# Sequential substitutions in a 70-residue minibinder against a DinB-like domain-containing protein

The target was a DinB-like domain-containing protein from Gemmatimonadota bacterium; the sequence may be one domain of it.

Target sequence: MHARLAETMSYVEEQRRELLQSFEGVSGDRLCRRAAPDAWSVAEILDHLRMVESGIARLITKRVGQAKEAGIGEEQSTESVMPSFDRYSAALETTVLKSPSTVRPRENIDISEALDGLESSREALRGAVVSASGLPLGEIKHTHVILGELDLYQWLIFLGQHEGRHKKQIERTLKSIPE
Starting binder sequence: GEFSVAFSVEGIRARLKKAAETADPDDIMFAFLFLQDFLTEEQLEKVFEILKNENEEEIAEIFKKALKRF

Predicted structure:
């Protein structure tokens, strides 16, 4: 795997490890409870993360395939990719995550189903990333509705940062639920 | 709950319109997933009302249908 992509994926995998640790050992009953009627349960948060990750995996696969067909060359840069997201990270860290009740993930999702789905979406992401290795992902762009134009390295960094923000939401949710 | 400088309301509106015009279900789903991270139910309804008031009623209905699928 190209070093710039490996750096990006190291960050993504670290965020996933921290996410999973945030609810390690918590009972399935607590993971499926909502702290308030208008909030998401941990299981619902995980299903939201699955949908985002699956979408990013599909985005990468599609855009990489198009770029290969168009004759895109090889990655020429060795610069770290992580700083390219710093301006977005600051703005996103000041934004409080919302969980509108009318736009929830699948209702009453079982925790084991949510975890299986999240594992499957990660495997899809890893497959997409393998297909992208060696390509100049900084030249392949797609519009994020909130953040504007992102390249594919930035889309991966966003995925990890997004999971980190939802980890904090999980921690708050569990603090609000009696054992 | 207001957008910061990085989250321009006009920019979000333009990008929502572009996503809806592609009619690609995955692009519409993506836009919806990210909106629900940052917007309350009230704010989402306000976004849809703004789209309708700009005569983008078909676009607003596309996003409402996408919301019901999730």
């Amino acid at each position: 795997m190209h070093a710039r992509l490996a750096e990006t994926m190291s960050y993504v995998e670290e965020q996933r490890r921290e996410l999973l640790q945030s609810f390690e050992g918590v009972s399935g009953d607590r993971l499926c409870r909502r702290a308030a009627p208008d909030a998401w349960s941990v299981a619902e948060i995980l299903d939201h993360l699955r949908m985002v990750e699956s979408g990013i995996a599909r985005l990468i696969t599609k855009r990489v395939g198009q770029a290969k067909e168009a004759g895109i060359g090889e990655e020429q840069s060795t610069e770290s990719v992580m700083p390219s997201f710093d301006r977005y990270s600051a703005a996103l860290e000041t934004t409080v995550l919302k969980s509108p009740s009318t736009v929830r993930p699948r209702e009453n999702i079982d925790i084991s189903e949510a975890l299986d789905g999240l594992e499957s979406s990660r495997e899809a992401l890893r497959g997409a990333v393998v297909s992208a290795s060696g390509l100049p992902l900084g030249e392949i762009k797609h519009t994020h509705v909130i953040l504007g134009e992102l390249d594919l390295y930035q889309w991966l960094i966003f995925l990890g940062q997004h999971e980190g923000r939802h980890k904090k939401q999980i921690e708050r949710t569990l603090k609000s639920i009696p054992e | 709950g207001e957008f910061s400088v990085a989250f321009s309301v006009e920019g979000i509106r333009a990008r929502l319109k572009k996503a809806a015009e592609t009619a690609d279900p995955d692009d519409i789903m993506f836009a919806f997933l990210f909106l629900q991270d940052f917007l309350t139910e009230e704010q989402l309804e306000k976004v849809f009302e703004i789209l309708k008031n700009e005569n983008e009623e078909e676009i607003a209905e596309i996003f409402k249908k996408a919301l019901k699928r999730f």

Structures and changes in binding alike were a computational model's predictions; none was observed in an experiment.

The modelled site on the target combined helical residues (H48, M51, V52, G55, I56, R58, L59, K62, R87, Y88, A91, L92, W155, F158, H162, R165, H166), the strand residues H142 and T143, and two loops, T95–V103 and H144–G148. It was largely greasy, with basic R58 and K62 at one edge and a histidine cluster (H48, H162, H166) within. The binder's helix 2 supplied most of the starting contacts: F30, L33 and F34 met greasy target residues, while D37 hydrogen-bonded to the three histidines. Helix 1 ran beside the H144–G148 loop.

Each round altered the template, meaning the best design so far. A design predicted to improve on it became the next template; otherwise the template stood.

## 1. L35N

Binder L35, in helix 2, made only slight contact with target I146. The substitution exchanged a greasy side chain for a polar one of similar size.

With the template as the baseline, L35N was predicted to lower affinity for the target by a large margin, and the template stood. The model could not place N35 reliably. The polar amide was probably a poor replacement for leucine beside a greasy neighbor.

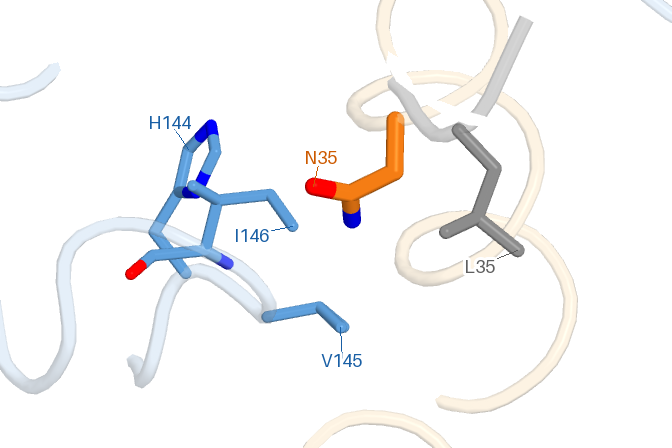
L35N beside target residues H144, V145 and I146, with the old side chain in gray, the new one in orange and the target's residues in blue. Each close-up shows one of several predicted models, with close polar atoms joined by dashes; the text goes by what most predictions agree on, which may be fewer bonds.

## 2. Q36V

Q36, in helix 2, touched target W40, H48, P100 and V103, and its side chain hydrogen-bonded to the backbone of V103.

In the Q36V variant, the bond with the target was predicted to be stronger than in the template, so V36 was carried forward. V36 kept W40 and V103, and its backbone paired with that of S99. Elsewhere, F3 gained R87 and Y88. Valine probably suited the greasy surface of W40 and V103 better than a polar amide did.

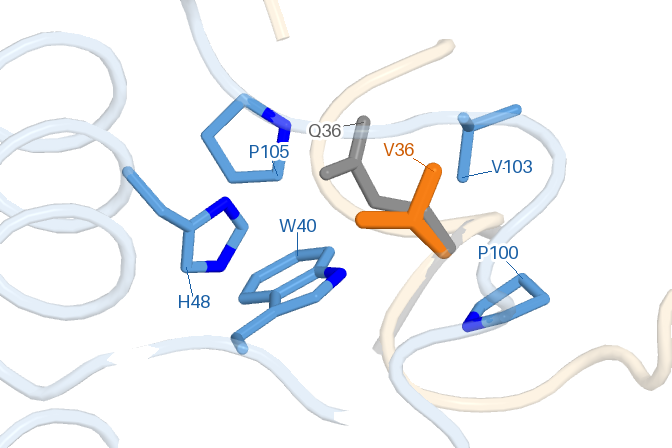
Q36V with target residues W40, H48, P100, V103 and P105.

## 3. L33I and L39Q

L33, in helix 2, lay against target M51 and V52. L39, in the following loop, only grazed K98 and P100. The first substitution moved a branch in a greasy side chain; the second introduced a polar amide.

Flag on L33I with L39Q: a large predicted affinity loss. The template was kept. Neither new residue was placed reliably, so the contacts offer no explanation, and the pair cannot be separated.

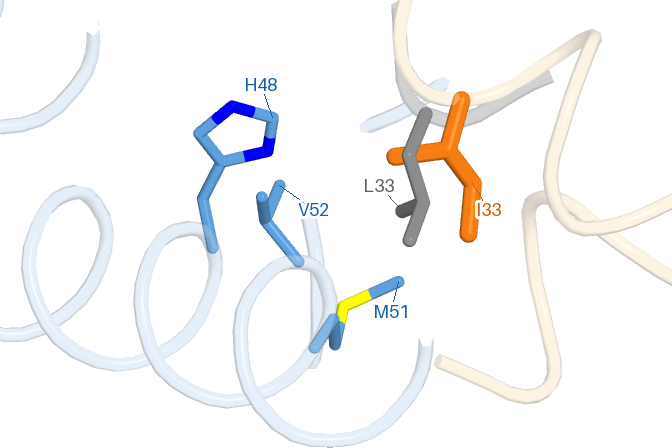
L33I with target residues H48, M51 and V52.

## 4. D26N

D26, in helix 2, sat against target R58. Asparagine kept nearly the same size but removed the negative charge.

With the template as the baseline, D26N was predicted to keep affinity for the target about level, and it was not carried forward. N26 still touched R58, although F3 lost R87 and Y88, and D27 lost its salt bridge with K62. The retained contact may have offset the missing charge.

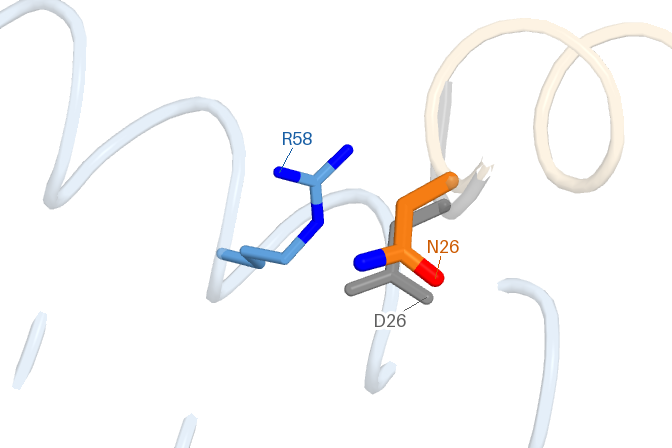
D26N with target residue R58.

## 5. L16I

L16, in helix 1, rested on target V145. Isoleucine has the same number of atoms, branched differently.

In the L16I variant, the bond with the target was predicted to be about as strong as in the template, which remained in place. I16 touched V145 only lightly, while K18 gained contact with T143. Both side chains are greasy and equal in size, which probably explains the small effect.

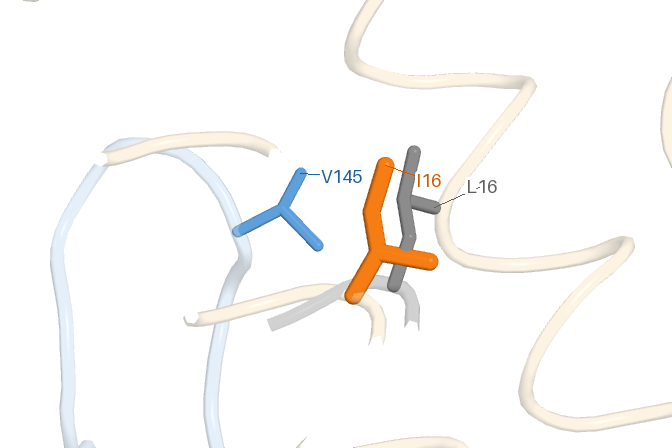
L16I with target residue V145.

## 6. D37Y and F70D

D37, in helix 2, hydrogen-bonded to target H48, H162 and H166, touched L97, and paired with K98 through its backbone. F70, at the binder's C-terminus, covered M51, V103, R104 and P105, with a backbone pairing to R104.

Flag on D37Y with F70D: a large predicted affinity loss. The template did not change. Neither new side chain had a reliable position. Tyrosine lacks the acid that faced the histidines, and aspartate lacks the ring at 70; either loss could have contributed.

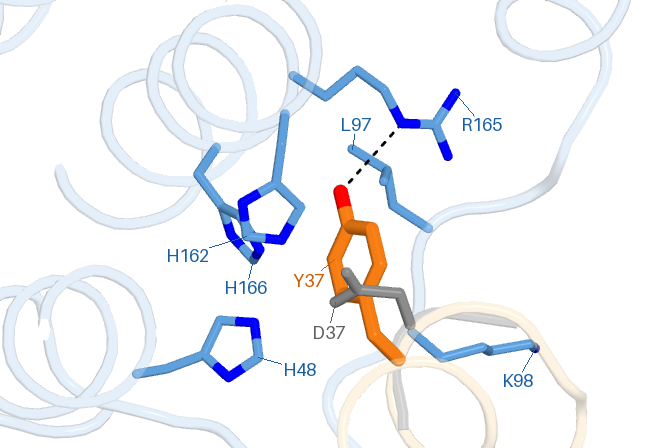
D37Y with target residues H48, L97, K98, H162, R165 and H166.

## 7. F38M and F70A

F38, in helix 2, touched target L92, T95 and I146. F70 covered M51, V103, R104 and P105. Both substitutions removed an aromatic ring.

With the template as the baseline, F38M with F70A was predicted to lower affinity for the target, and neither was kept. M38 held all three of its contacts, whereas A70 lost M51 and only brushed the others. Lost surface at 70 is the likelier cause, though the pair was not separated.

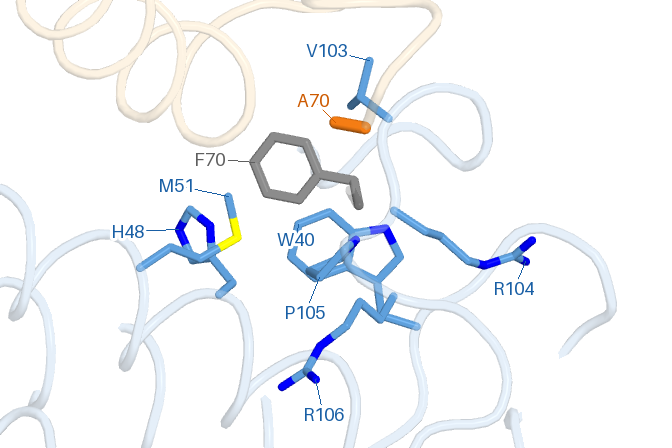
F70A with target residues W40, H48, M51, V103, R104, P105 and R106.

## 8. F7A and F30L

F7, in the N-terminal loop, had no lasting target contact in the template. F30, in helix 2, lay against target G55, I56 and W155.

In the variant with F7A and F30L, the bond with the target was predicted to be about as strong as in the template, which stood. A7 also made no lasting contact, and L30 met G55 and L59. D27 exchanged its salt bridge with R58 for a hydrogen bond to H142. Leucine probably remained large and greasy enough for the surface facing 30.

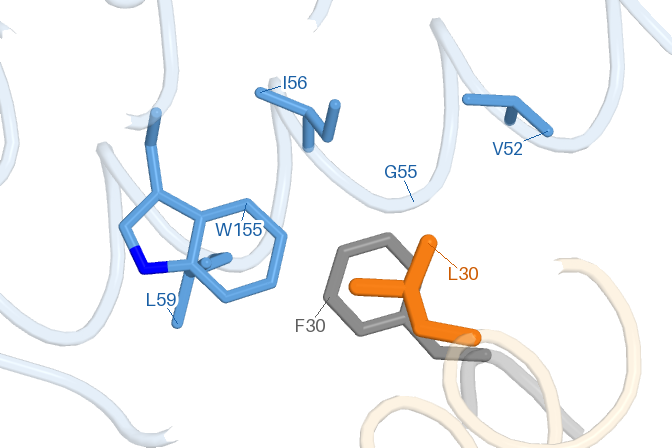
F30L with target residues V52, G55, I56, L59 and W155.

## 9. L44G

L44, in helix 3, touched target V103. Glycine removed the whole side chain.

Flag on L44G: a predicted affinity loss. The template was retained. G44 made no lasting contact, F3 lost R87 and Y88, and D27 lost its salt bridge with R58. The missing greasy side chain is the simplest explanation, although glycine can also loosen a helix.

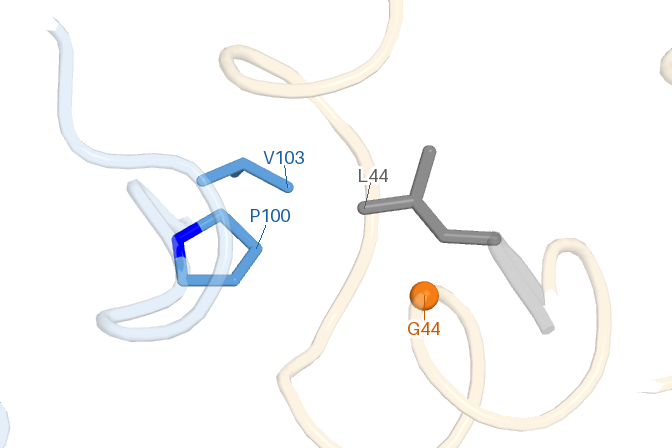
L44G with target residues P100 and V103.

## 10. I12T and R15E

Both positions lie in helix 1. I12 grazed target V145 and I146. R15 touched T143 and V145, and its side chain hydrogen-bonded to the backbone of V145 and I146.

With the template as the baseline, I12T with R15E was predicted to lower affinity for the target greatly, and both were dropped. T12 had no lasting contact, and E15 retained only a faint one with V145. Reversing the charge at 15 probably disrupted the hydrogen bonding there, but the share owed to I12T is unknown.

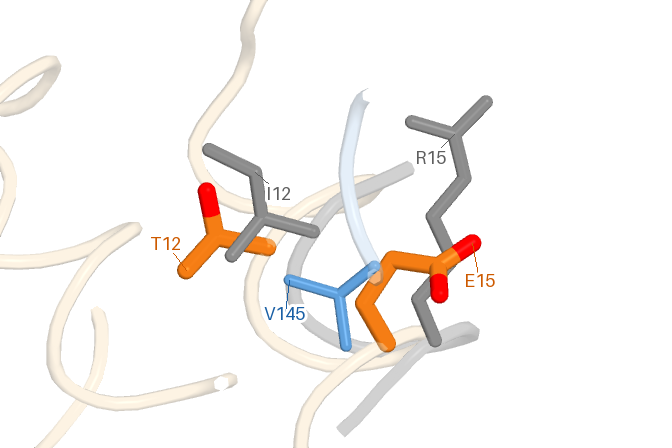
R15E and I12T near target residue V145, with the old binder laid onto the new pose.

## 11. L16A and F30W

L16 sat on target V145, and F30 on G55, I56 and W155. One substitution shortened a side chain; the other enlarged one.

In the variant with L16A and F30W, the bond with the target was predicted to be far weaker than in the template, which stayed in use. Neither residue was placed reliably. Lost bulk at 16 or excess bulk at 30 could be responsible, and nothing here distinguishes them.

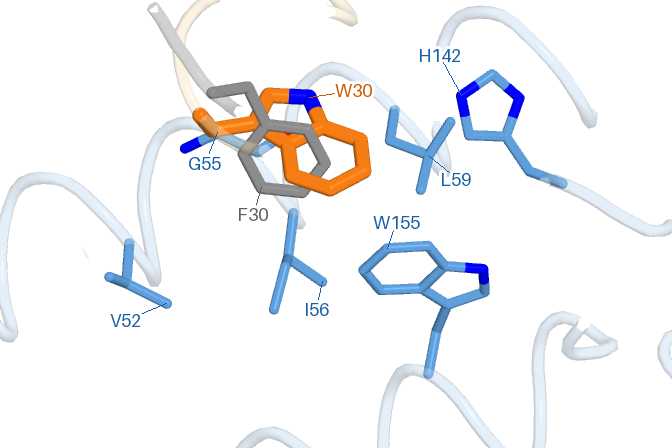
F30W with target residues V52, G55, I56, L59, H142 and W155.

## 12. F34Y

F34, in helix 2, touched target V52, H144, W155 and F158. Tyrosine kept the ring and added a hydroxyl.

Flag on F34Y: a predicted affinity loss. The template stood. Y34 kept H144 and W155 but lost V52 and F158, and the backbone pairings of V36 with S99 and F70 with R104 disappeared. The added hydroxyl probably fitted poorly among those greasy residues, with no new hydrogen bond in compensation.

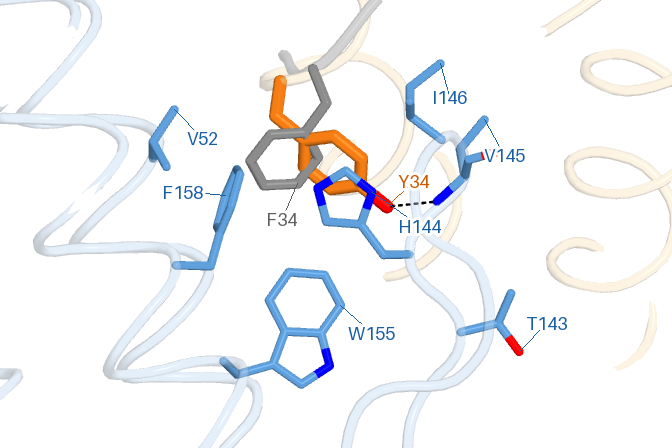
F34Y with target residues V52, T143, H144, V145, I146, W155 and F158.

## 13. F3L and F30V

F3, in the N-terminal loop, touched target R87, Y88, A91 and L147. F30 touched G55, I56 and W155. Both substitutions gave smaller greasy side chains.

With the template as the baseline, F3L with F30V was predicted to lower affinity for the target, and neither was adopted. L3 kept Y88 and A91; V30 kept G55 and W155. D27 also lost its salt bridge with R58. Reduced greasy surface is a plausible cause, shared between two positions.

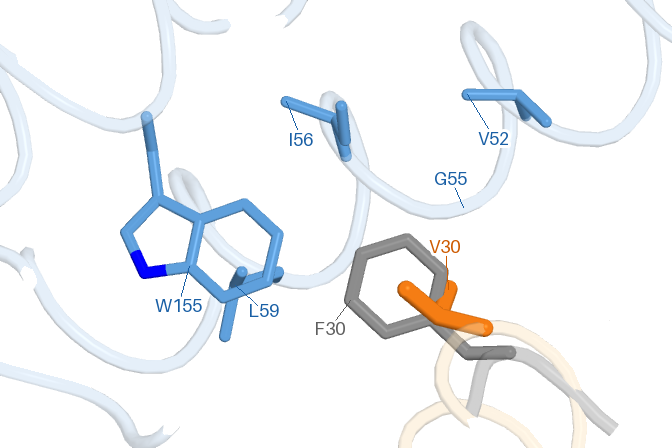
F30V with target residues V52, G55, I56, L59 and W155.

## 14. R15N and A19I

R15 touched target T143 and V145 and hydrogen-bonded through its side chain to the backbone of V145 and I146. A19, also in helix 1, had no lasting contact.

In the variant with R15N and A19I, the bond with the target was predicted to be stronger than in the template, and both substitutions were carried forward. N15 kept T143, V145 and the hydrogen bond to the V145 backbone. I19 newly met T143 and V145. The added greasy contact probably helped, though the pair was not separated.

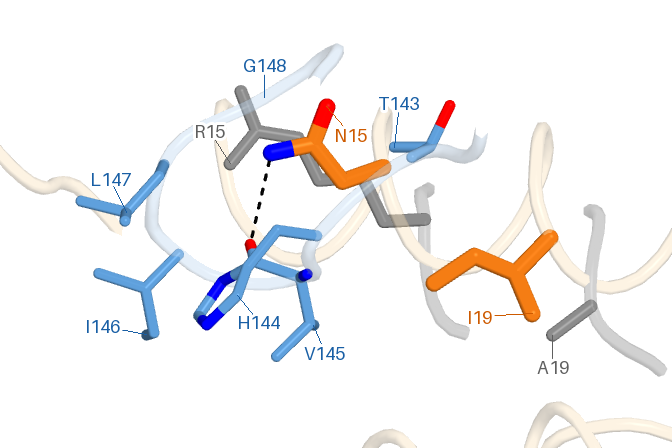
R15N and A19I with target residues T143, H144, V145, I146, L147 and G148.

## 15. A31Y and E41V

A31, in helix 2, lay on target V145. E41, in helix 3, touched and hydrogen-bonded to T102.

Flag on A31Y with E41V: a large predicted affinity loss. The template was unchanged. The binder shifted on the target: Y31 reached V145 and I146, V41 only skimmed S101 and T102, and N15 lost T143 and its hydrogen bond. The bulky ring at 31 may have forced the shift, but the lost hydrogen bond at 41 could also matter.

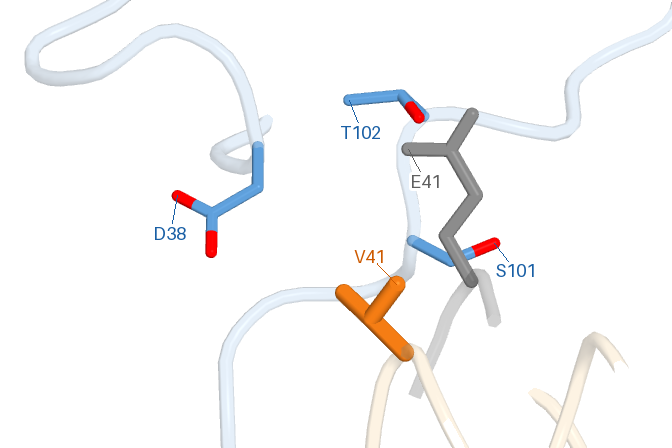
E41V with target residues D38, S101 and T102, with the old binder laid onto the new pose.

## 16. F38Y and F70Y

F38 touched target L92, T95 and I146, and F70 touched V103, R104 and P105. Each substitution added a hydroxyl to a retained ring.

With the template as the baseline, F38Y with F70Y was predicted to keep affinity for the target about level, so neither was carried forward. Y38 held the same contacts. Y70 added M51 and a hydrogen bond to H48, while L35 lost I146. Keeping both rings probably preserved most of the interaction.

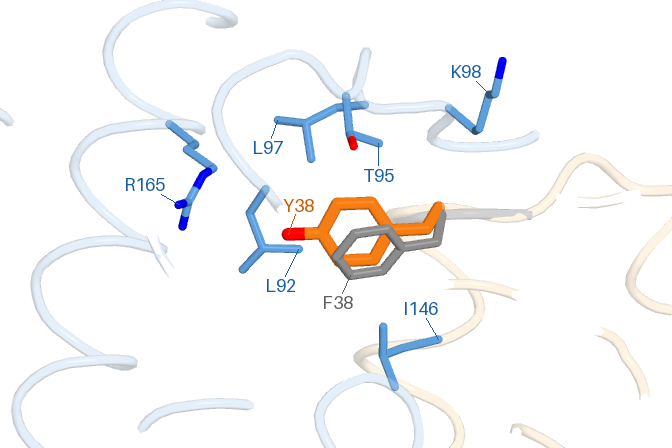
F38Y with target residues L92, T95, L97, K98, I146 and R165.

## 17. L33R and F34N

L33 touched target M51 and V52; F34 touched V52, H144, W155 and F158. Both greasy side chains became polar, and R33 also brought a positive charge.

In the variant with L33R and F34N, the bond with the target was predicted to be stronger than in the template, and both were carried forward. R33 kept only M51 and N34 only H144, while D26 regained R58. The listed contacts shrank at both positions, so they do not explain the gain.

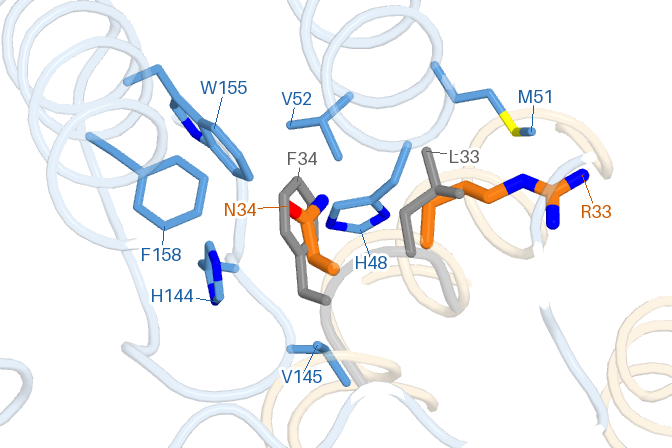
F34N and L33R with target residues H48, M51, V52, H144, V145, W155 and F158.

## Resulting design

The round 17 design was the overall best, predicted to bind far more strongly than the start. It carried R15N, A19I, L33R, F34N and Q36V.

Final binder sequence: GEFSVAFSVEGIRANLKKIAETADPDDIMFAFRNLVDFLTEEQLEKVFEILKNENEEEIAEIFKKALKRF

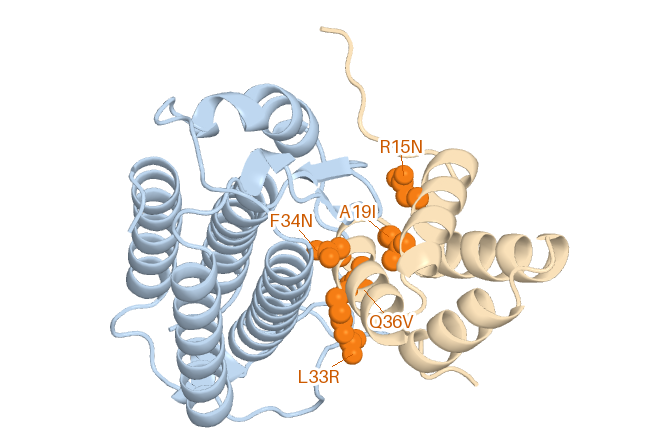
The whole final complex, with the target in pale blue, the binder in pale orange and the side chains that differ from the start as orange spheres.

## What this target wants from a binder

The predictions favor a greasy core along helix 2. Valine at 36 suits W40 and V103 better than glutamine, and leucine at 35 is preferred to asparagine; both were tested alone. Position 30 seems to want a large greasy side chain: leucine held level alongside F7A, while valine and tryptophan appeared only in losing pairs. An aromatic ring at 38 is a safe choice. Alanine at 31 fits V145, and tyrosine there is a risk, though it was tested only with E41V.

Polar groups appear to pay where they have partners. D37 faces H48, H162 and H166 and is best left acidic, though its only replacement came with F70D. Acids at 24 and 27 match basic R58 and K62; at 26, asparagine did about as well. Beside the H144–G148 loop, the predictions favor asparagine at 15 with isoleucine at 19, and disfavor glutamate at 15, subject to its pairing with I12T. Position 16 accepts leucine or isoleucine.

In helix 3, leucine at 44 should not be cut to glycine, and E41 is worth keeping for T102. Arginine at 33 with asparagine at 34 is favored only as a pair, for reasons the contacts leave open; tyrosine at 34 alone was unfavorable.